Designing a minibinder for ribosome-binding factor A

The binder covers a surface of bacterial ribosome-binding factor A where β-strands, their neighbouring loops and the side of a helix meet. Hydrophobic side chains lie in the middle of this patch, with polar and charged ones around the rim. All structures and binding effects here are computed, and only experiments could confirm them.

Target sequence: MSKRTEQVAELLRSTINQIIIKDFEAPKGTLVSVSEVTVAPDLKNATALVSIIPNNKIGSALEAIKKFTGHVQRELGSHISIKITPRINFELDERDLKYKAIDEALKN

Starting binder, 67 residues: SELSEEEIEAALEAFKARSRSGPLISGSVANLERFVNDLKEEGEPDLARVAQRFLDEAKEELARRQQ

Backbone model:
Amino acid sequence: MSKRTEQVAELLRSTINQIIIKDFEAPKGTLVSVSEVTVAPDLKNATALVSIIPNNKIGSALEAIKKFTGHVQRELGSHISIKITPRINFELDERDLKYKAIDEALKN
Amino acid sequence: SELSEEEIEAALEAFKARSRSGPLISGSVANLERFVNDLKEEGEPDLARVAQRFLDEAKEELARRQQ
Repeated sequence: MSKRTEQVAELLRSTINQIIIKDFEAPKGTLVSVSEVTVAPDLKNATALVSIIPNNKIGSALEAIKKFTGHVQRELGSHISIKITPRINFELDERDLKYKAIDEALKN
Repeated sequence: SELSEEEIEAALEAFKARSRSGPLISGSVANLERFVNDLKEEGEPDLARVAQRFLDEAKEELARRQQ
């Protein structure tokens, strides 16, 4: 990632987390945040990795944050001074999960 | 089949490691506060106690940055 895309990625990570704190109604008993953003070289697309606790509620929480994408996209357009706001795609952050418990999450 | 204290502690350590910029610490406190309250309402006092430790730590960090 270039220095410019790294700066945009960090701005997006911080801003998206502020929007989540303000407006996102996470499913009860879940903790949801954006752990990392990567911006595509074209600066038109960004992937936001979502950290979700607990593992057994990943499915419902991931569905909820993906439905929240439209709101995030609108708020980014008003919160940051970037000429082109990248399209945000939420994906699950699976790094450092001690148990890799997707099977456990599906049991709920 | 409920989360163990060990499992929730490991997940919260990962969350802490990823919440590394100053603007995000206040958001982490708010999210942890809601999470602790939800665990108490769901009848998970042992898990809430573990999460409370992480909330207290986040509050201390936030206070240090405001000095």

At the start, A11 and F15 of the binder's helix 1 and F35 of its helix 2 cover target L31 and I53, while D38, E41 and E42 meet target K28. Each design modifies the baseline, the best design so far. Target residues are labelled as such, and all others belong to the binder.

1. Q: What does A11E+D38Y do? A: It is predicted to impair binding, so the baseline stays. A11 rests on target I53, and D38 hydrogen-bonds to the backbone of target G29. Glutamate may be unwelcome beside a hydrophobic residue, and tyrosine may lose that bond, but the model cannot place this design reliably enough to tell.

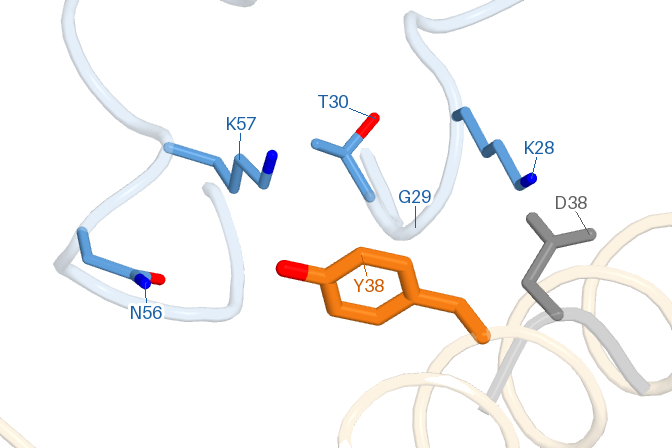
D38Y near target K28, G29 and K57, with the old side chain gray, the new one orange and target residues blue. Each close-up shows one of several predicted models, with close polar atoms joined by dashes; the text follows the consensus of the predictions, so the two can differ.

2. Q: How does F35H+D38I fare? A: Predicted binding is greatly reduced, and both changes are dropped. F35 lies across target G29, T30, L31 and I53. No dependable binding geometry emerges, but polar histidine plausibly suits that patch less well, and isoleucine cannot supply the side-chain hydrogen bond of D38.

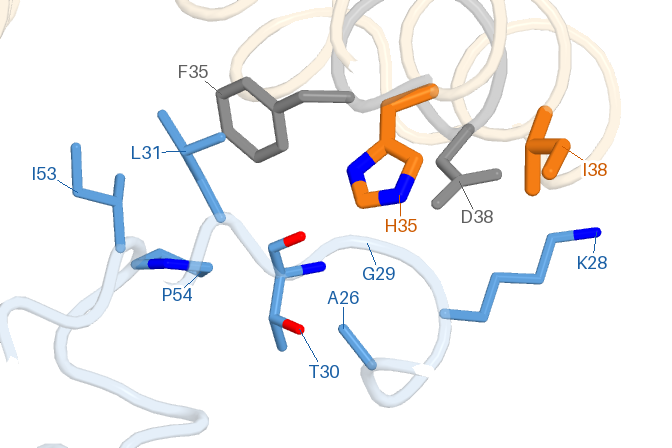
F35H+D38I overlaid on the earlier pose, near target G29, L31 and I53.

3. Q: What follows from L3W+A14R? A: The modelled interface improves, making this the baseline. In the N-terminal loop, L3 touches only target P54, whereas the broad ring of W3 spans target I53, P54 and N55. On helix 1, A14 has no stable partner, but R14 forms a salt bridge with target D96 and reaches target Y99. Either change could supply the gain.

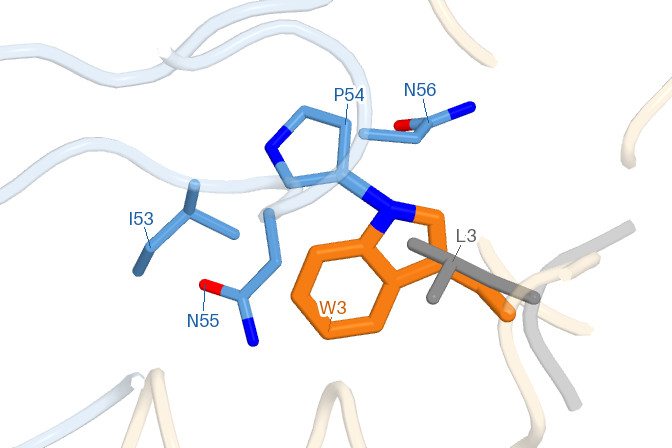
L3W beside target I53, P54 and N55.

4. Q: What about S1G+E2P at the N-terminus? A: The pair is predicted to be helpful and is kept. Both old residues only graze the target, while G1 and P2 each make a backbone hydrogen bond with target K100. Flexible glycine beside rigid proline may position the main chain better.

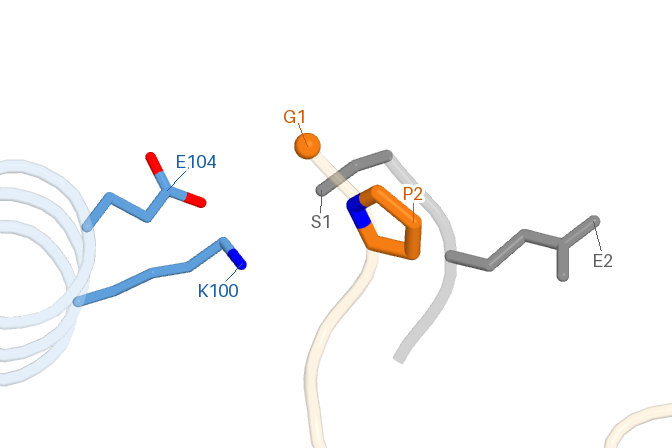
S1G+E2P with target K100 and E104.

5. Q: How does F15A+N31M compare? A: By the model, it is much less likely to bind, and it is set aside. F15 covers target L31 and S33, whereas alanine merely brushes target S51 and I53. On helix 2, M31 extends the contact of N31 with target L31 to target I21 and S33. Losing the aromatic ring seems the likelier cost, though the changes are not separated.

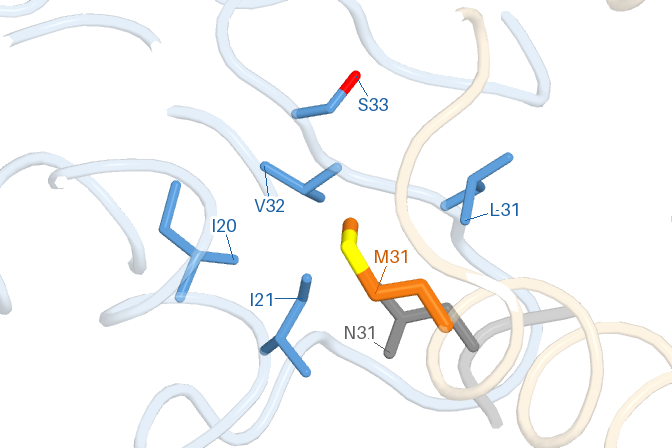
N31M among target I21, L31 and S33.

6. Q: What is the effect of R14G+L32A? A: It is predicted to be very harmful, so the baseline stands. Glycine removes the side chain that pairs with target D96. L32 hardly meets target L31, but may support the binder's own fold. Both changes could loosen the helices, although the new complex is too uncertain to inspect.

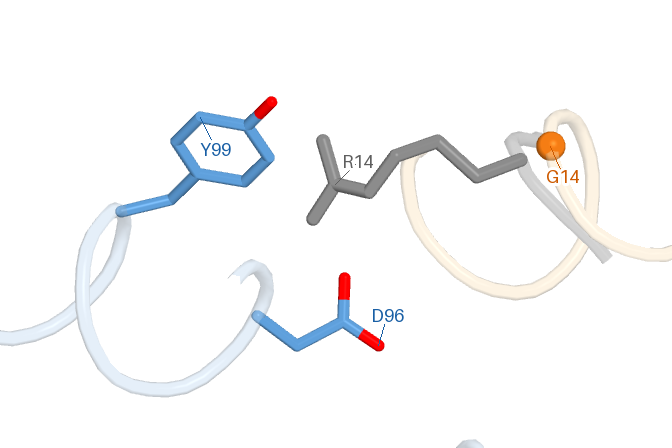
R14G overlaid on the earlier pose, with target D96 and Y99.

7. Q: What happens with I8F+P23D? A: Predicted binding is improved, and both changes carry forward. On helix 1, I8 only skims target I53, while the larger F8 settles against it. In the following loop, D23 gives up the contact of P23 with target Q18. G1 and W3 also gain backbone hydrogen bonds to target N55, so a better seated N-terminus may contribute.

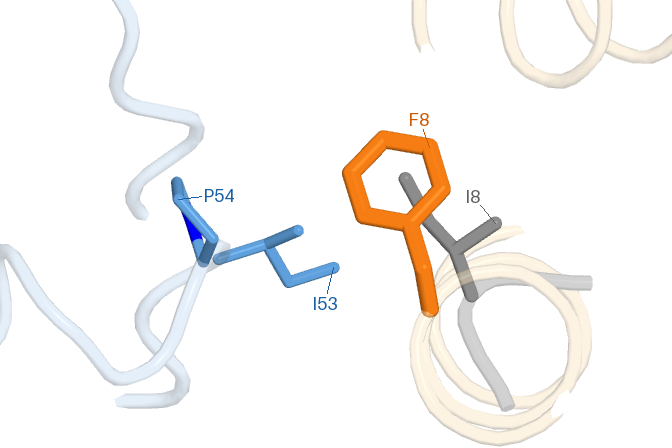
I8F next to target I53 and P54.

8. Q: Where does L24V+E42A lead? A: The modelled interface deteriorates sharply, and neither change stays. At the start of helix 2, L24 touches target N17 and Q18, while V24 shifts to target Q18 and I21. At the other end, A42 loses the salt bridge to target K57, and E41 stops resting on target K28. Lost charge pairing and valine's weaker helix preference could both matter.

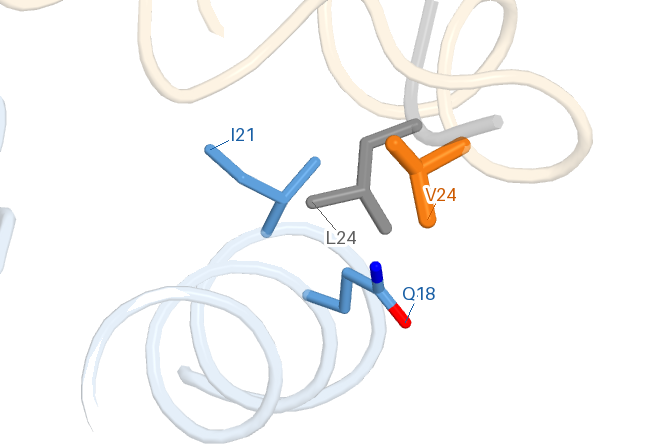
L24V with target Q18 and I21, the old binder overlaid on the new pose.

9. Q: What does F35I+D38L bring? A: It is predicted to impair binding severely and is discarded. The model finds no trustworthy arrangement of the two proteins. Isoleucine remains hydrophobic but lacks the flat ring that spans target G29 to L31, and the leucine side chain cannot hydrogen-bond to target G29. Greasiness alone appears insufficient for this pair of positions.

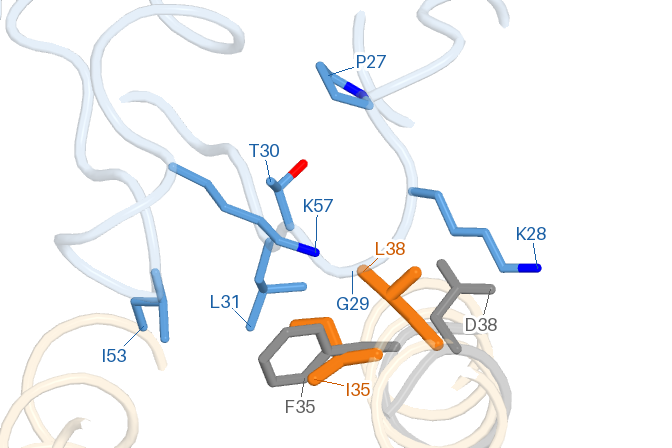
F35I+D38L overlaid on the earlier pose, near target K28, G29, L31 and I53.

10. Q: How does N31M+L47Y turn out? A: This design is more likely to bind, by the model, and becomes the baseline. N31 only grazes target I21 and L31, whereas flexible, nonpolar methionine lies against both. On helix 3, Y47 reaches target P54, where L47 has no lasting contact. W3 also gains target L97. Since M31 is accommodated here, F15A looks more responsible for the result of design 5.

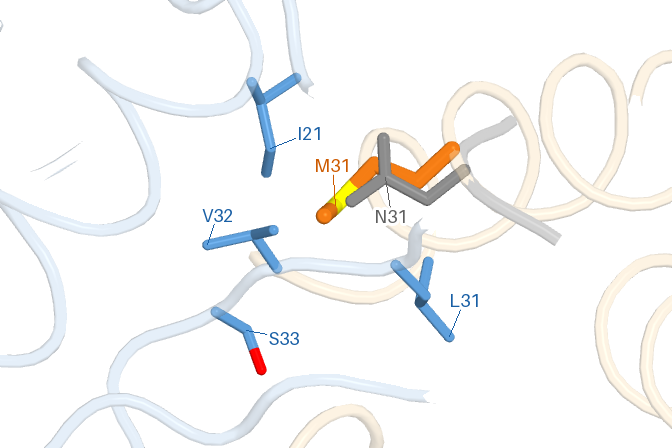
N31M beside target I21, L31, V32 and S33.

11. Q: What results from E13R+G22P? A: Predicted binding is reduced, leaving the baseline in place. Neither position, in helix 1 or the loop after it, holds a target contact before or after, so direct contacts do not explain this. Proline may strain the loop and shift the binder: F15 gains contacts, while G1 and W3 lose their hydrogen bonds to target N55.

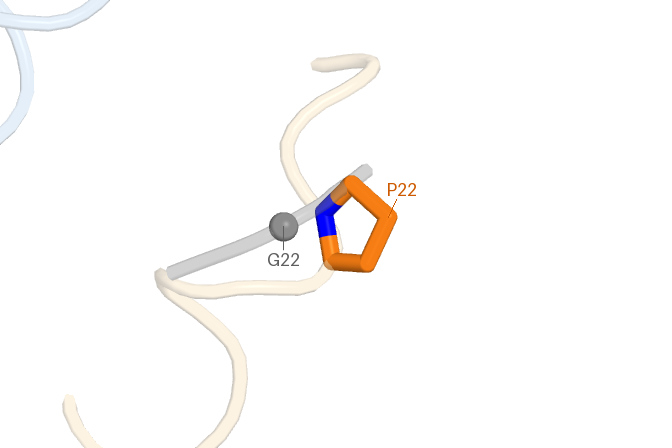
G22P, the old binder overlaid on the new pose, with no target residue close enough to draw.

12. Q: What does W3L+R14A do? A: It is predicted to be harmful and is not kept. W3 now spans target I53, P54, N55, D96 and L97, of which leucine retains only N55. A14 loses the salt bridge to target D96, and although R18 takes that partner, this apparently does not compensate. The reversal agrees with design 3, again without separating the two changes.

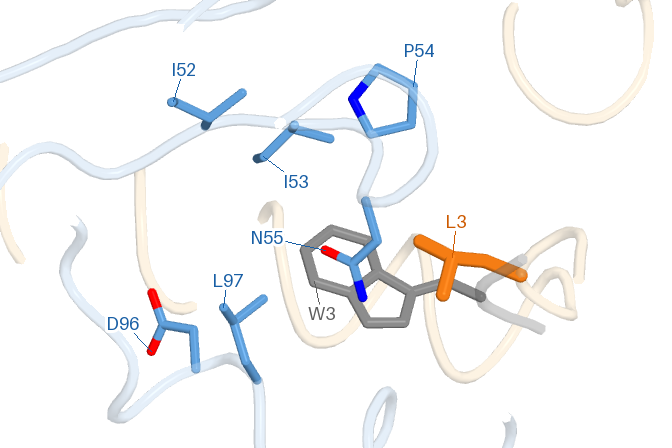
W3L among target I53, P54, N55, D96 and L97.

13. Q: How does S19N+S28F fare? A: Predicted binding is essentially unchanged, so the baseline is retained. Neither serine engages the target steadily. N19 on helix 1 adds a hydrogen bond to target R13, and F28 on helix 2 lies against target N17 and I21. The contacts do not explain why these additions bring no clear gain.

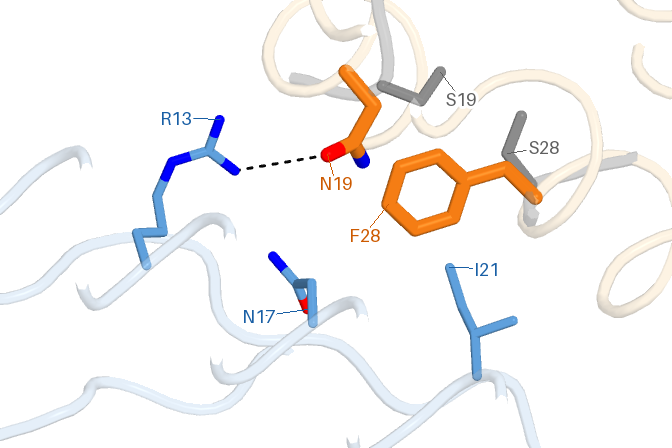
S19N+S28F with target R13, N17 and I21.

14. Q: What about A11P+L24V? A: The modelled interface deteriorates, and the pair is dropped. P11 keeps alanine's contact with target I53 and adds target D96, but proline may distort helix 1, and W3 loses its hydrogen bond to target N55. V24 gives up target N17 and only brushes target S14. Both designs containing V24 fall behind, though always with a second change.

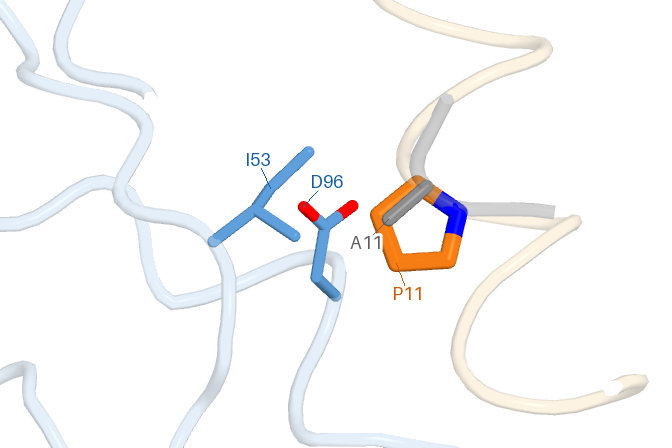
A11P beside target I53 and D96.

15. Q: What follows from S21E+G27L? A: The pair is predicted to be harmless but offers no clear benefit, so the baseline stays. Loop position 21 only skims target R13 with either side chain, and no salt bridge appears. On helix 2, L27 meets target N17 and Q18, whereas glycine just grazes target I21. As in design 13, extra contact with this target helix seems to add little.

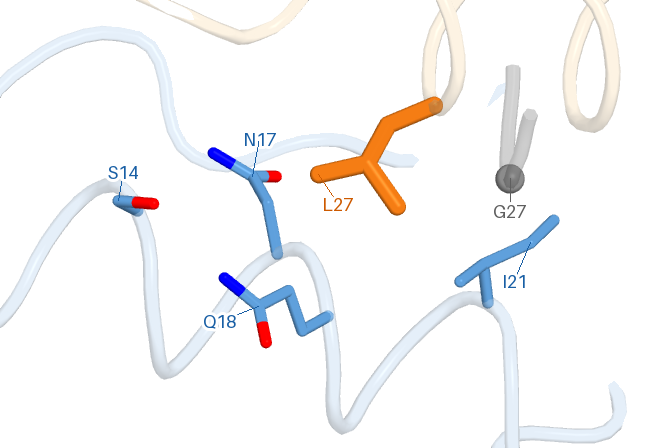
G27L near target S14, N17, Q18 and I21.

16. Q: How does L24I+F35V compare? A: It is less likely to bind, by the model, and is set aside. I24 preserves leucine's contact with target N17. V35 keeps target L31 but loses target G29, T30, I53 and P54. That shrunken footprint makes the missing ring the more probable cause, consistent with designs 2 and 9.

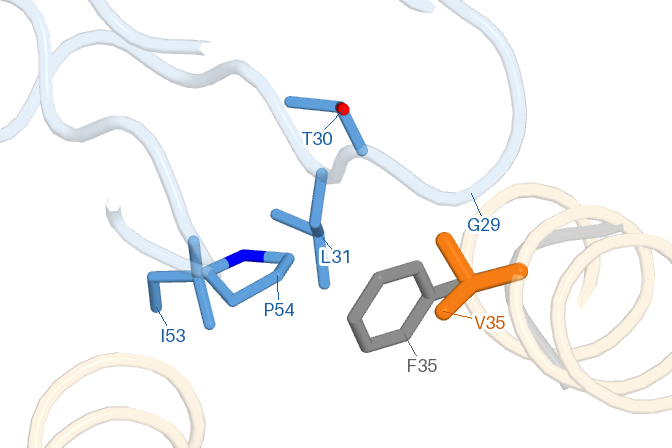
F35V with target G29, T30, L31, I53 and P54.

17. Q: What is the effect of W3M+F15A? A: It is predicted to impair binding, and the baseline holds. M3 retains target P54 and N55, but loses target I53, D96 and L97 along with the backbone hydrogen bond. A15 leaves target L31 and S33 and scarcely reaches target I53. Neither replacement appears to match the coverage of an aromatic ring.

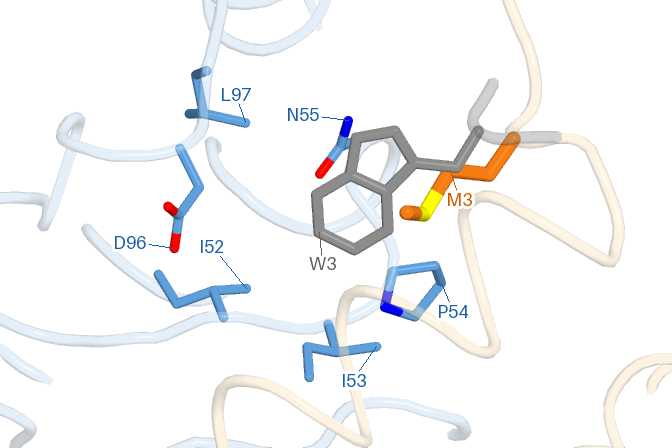
W3M among target I53, P54, N55, D96 and L97.

The best overall is design 10, whose predicted binding is greatly improved over the start and whose interface is modelled with confidence. It carries S1G+E2P+L3W+I8F+A14R+P23D+N31M+L47Y.

Final binder: GPWSEEEFEAALERFKARSRSGDLISGSVAMLERFVNDLKEEGEPDYARVAQRFLDEAKEELARRQQ

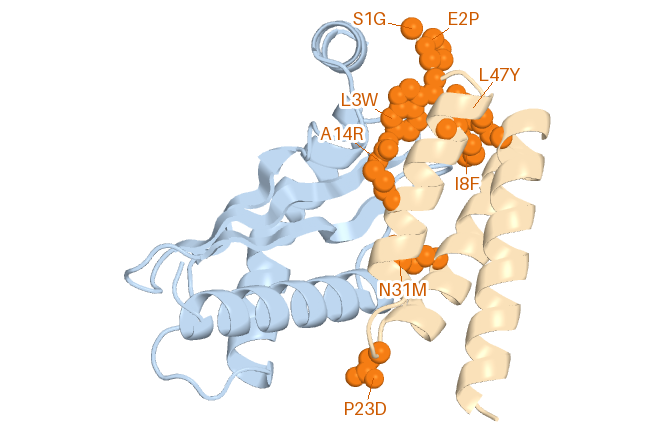
The whole final complex, with the target pale blue, the binder pale orange and side chains that differ from the start as orange spheres.

The predictions favor broad nonpolar coverage of target L31, I53 and P54. Aromatic W3, F15 and F35 appear to carry it, supported by F8, Y47, a small A11 and flexible M31, which also reaches target I21. Around that centre they favor matched polar partners: R14 for target D96, D38 for the backbone of target G29, and acidic E41 and E42 for target K28 and K57. Because the changes come in pairs, each individual role is an inference.

The predictions argue against shrinking the central aromatics, replacing those charged partners with nonpolar residues, or placing proline at 11 or 22 or valine at 24. Extra bulk facing target N17 and Q18 is tolerated, but brings no clear predicted gain.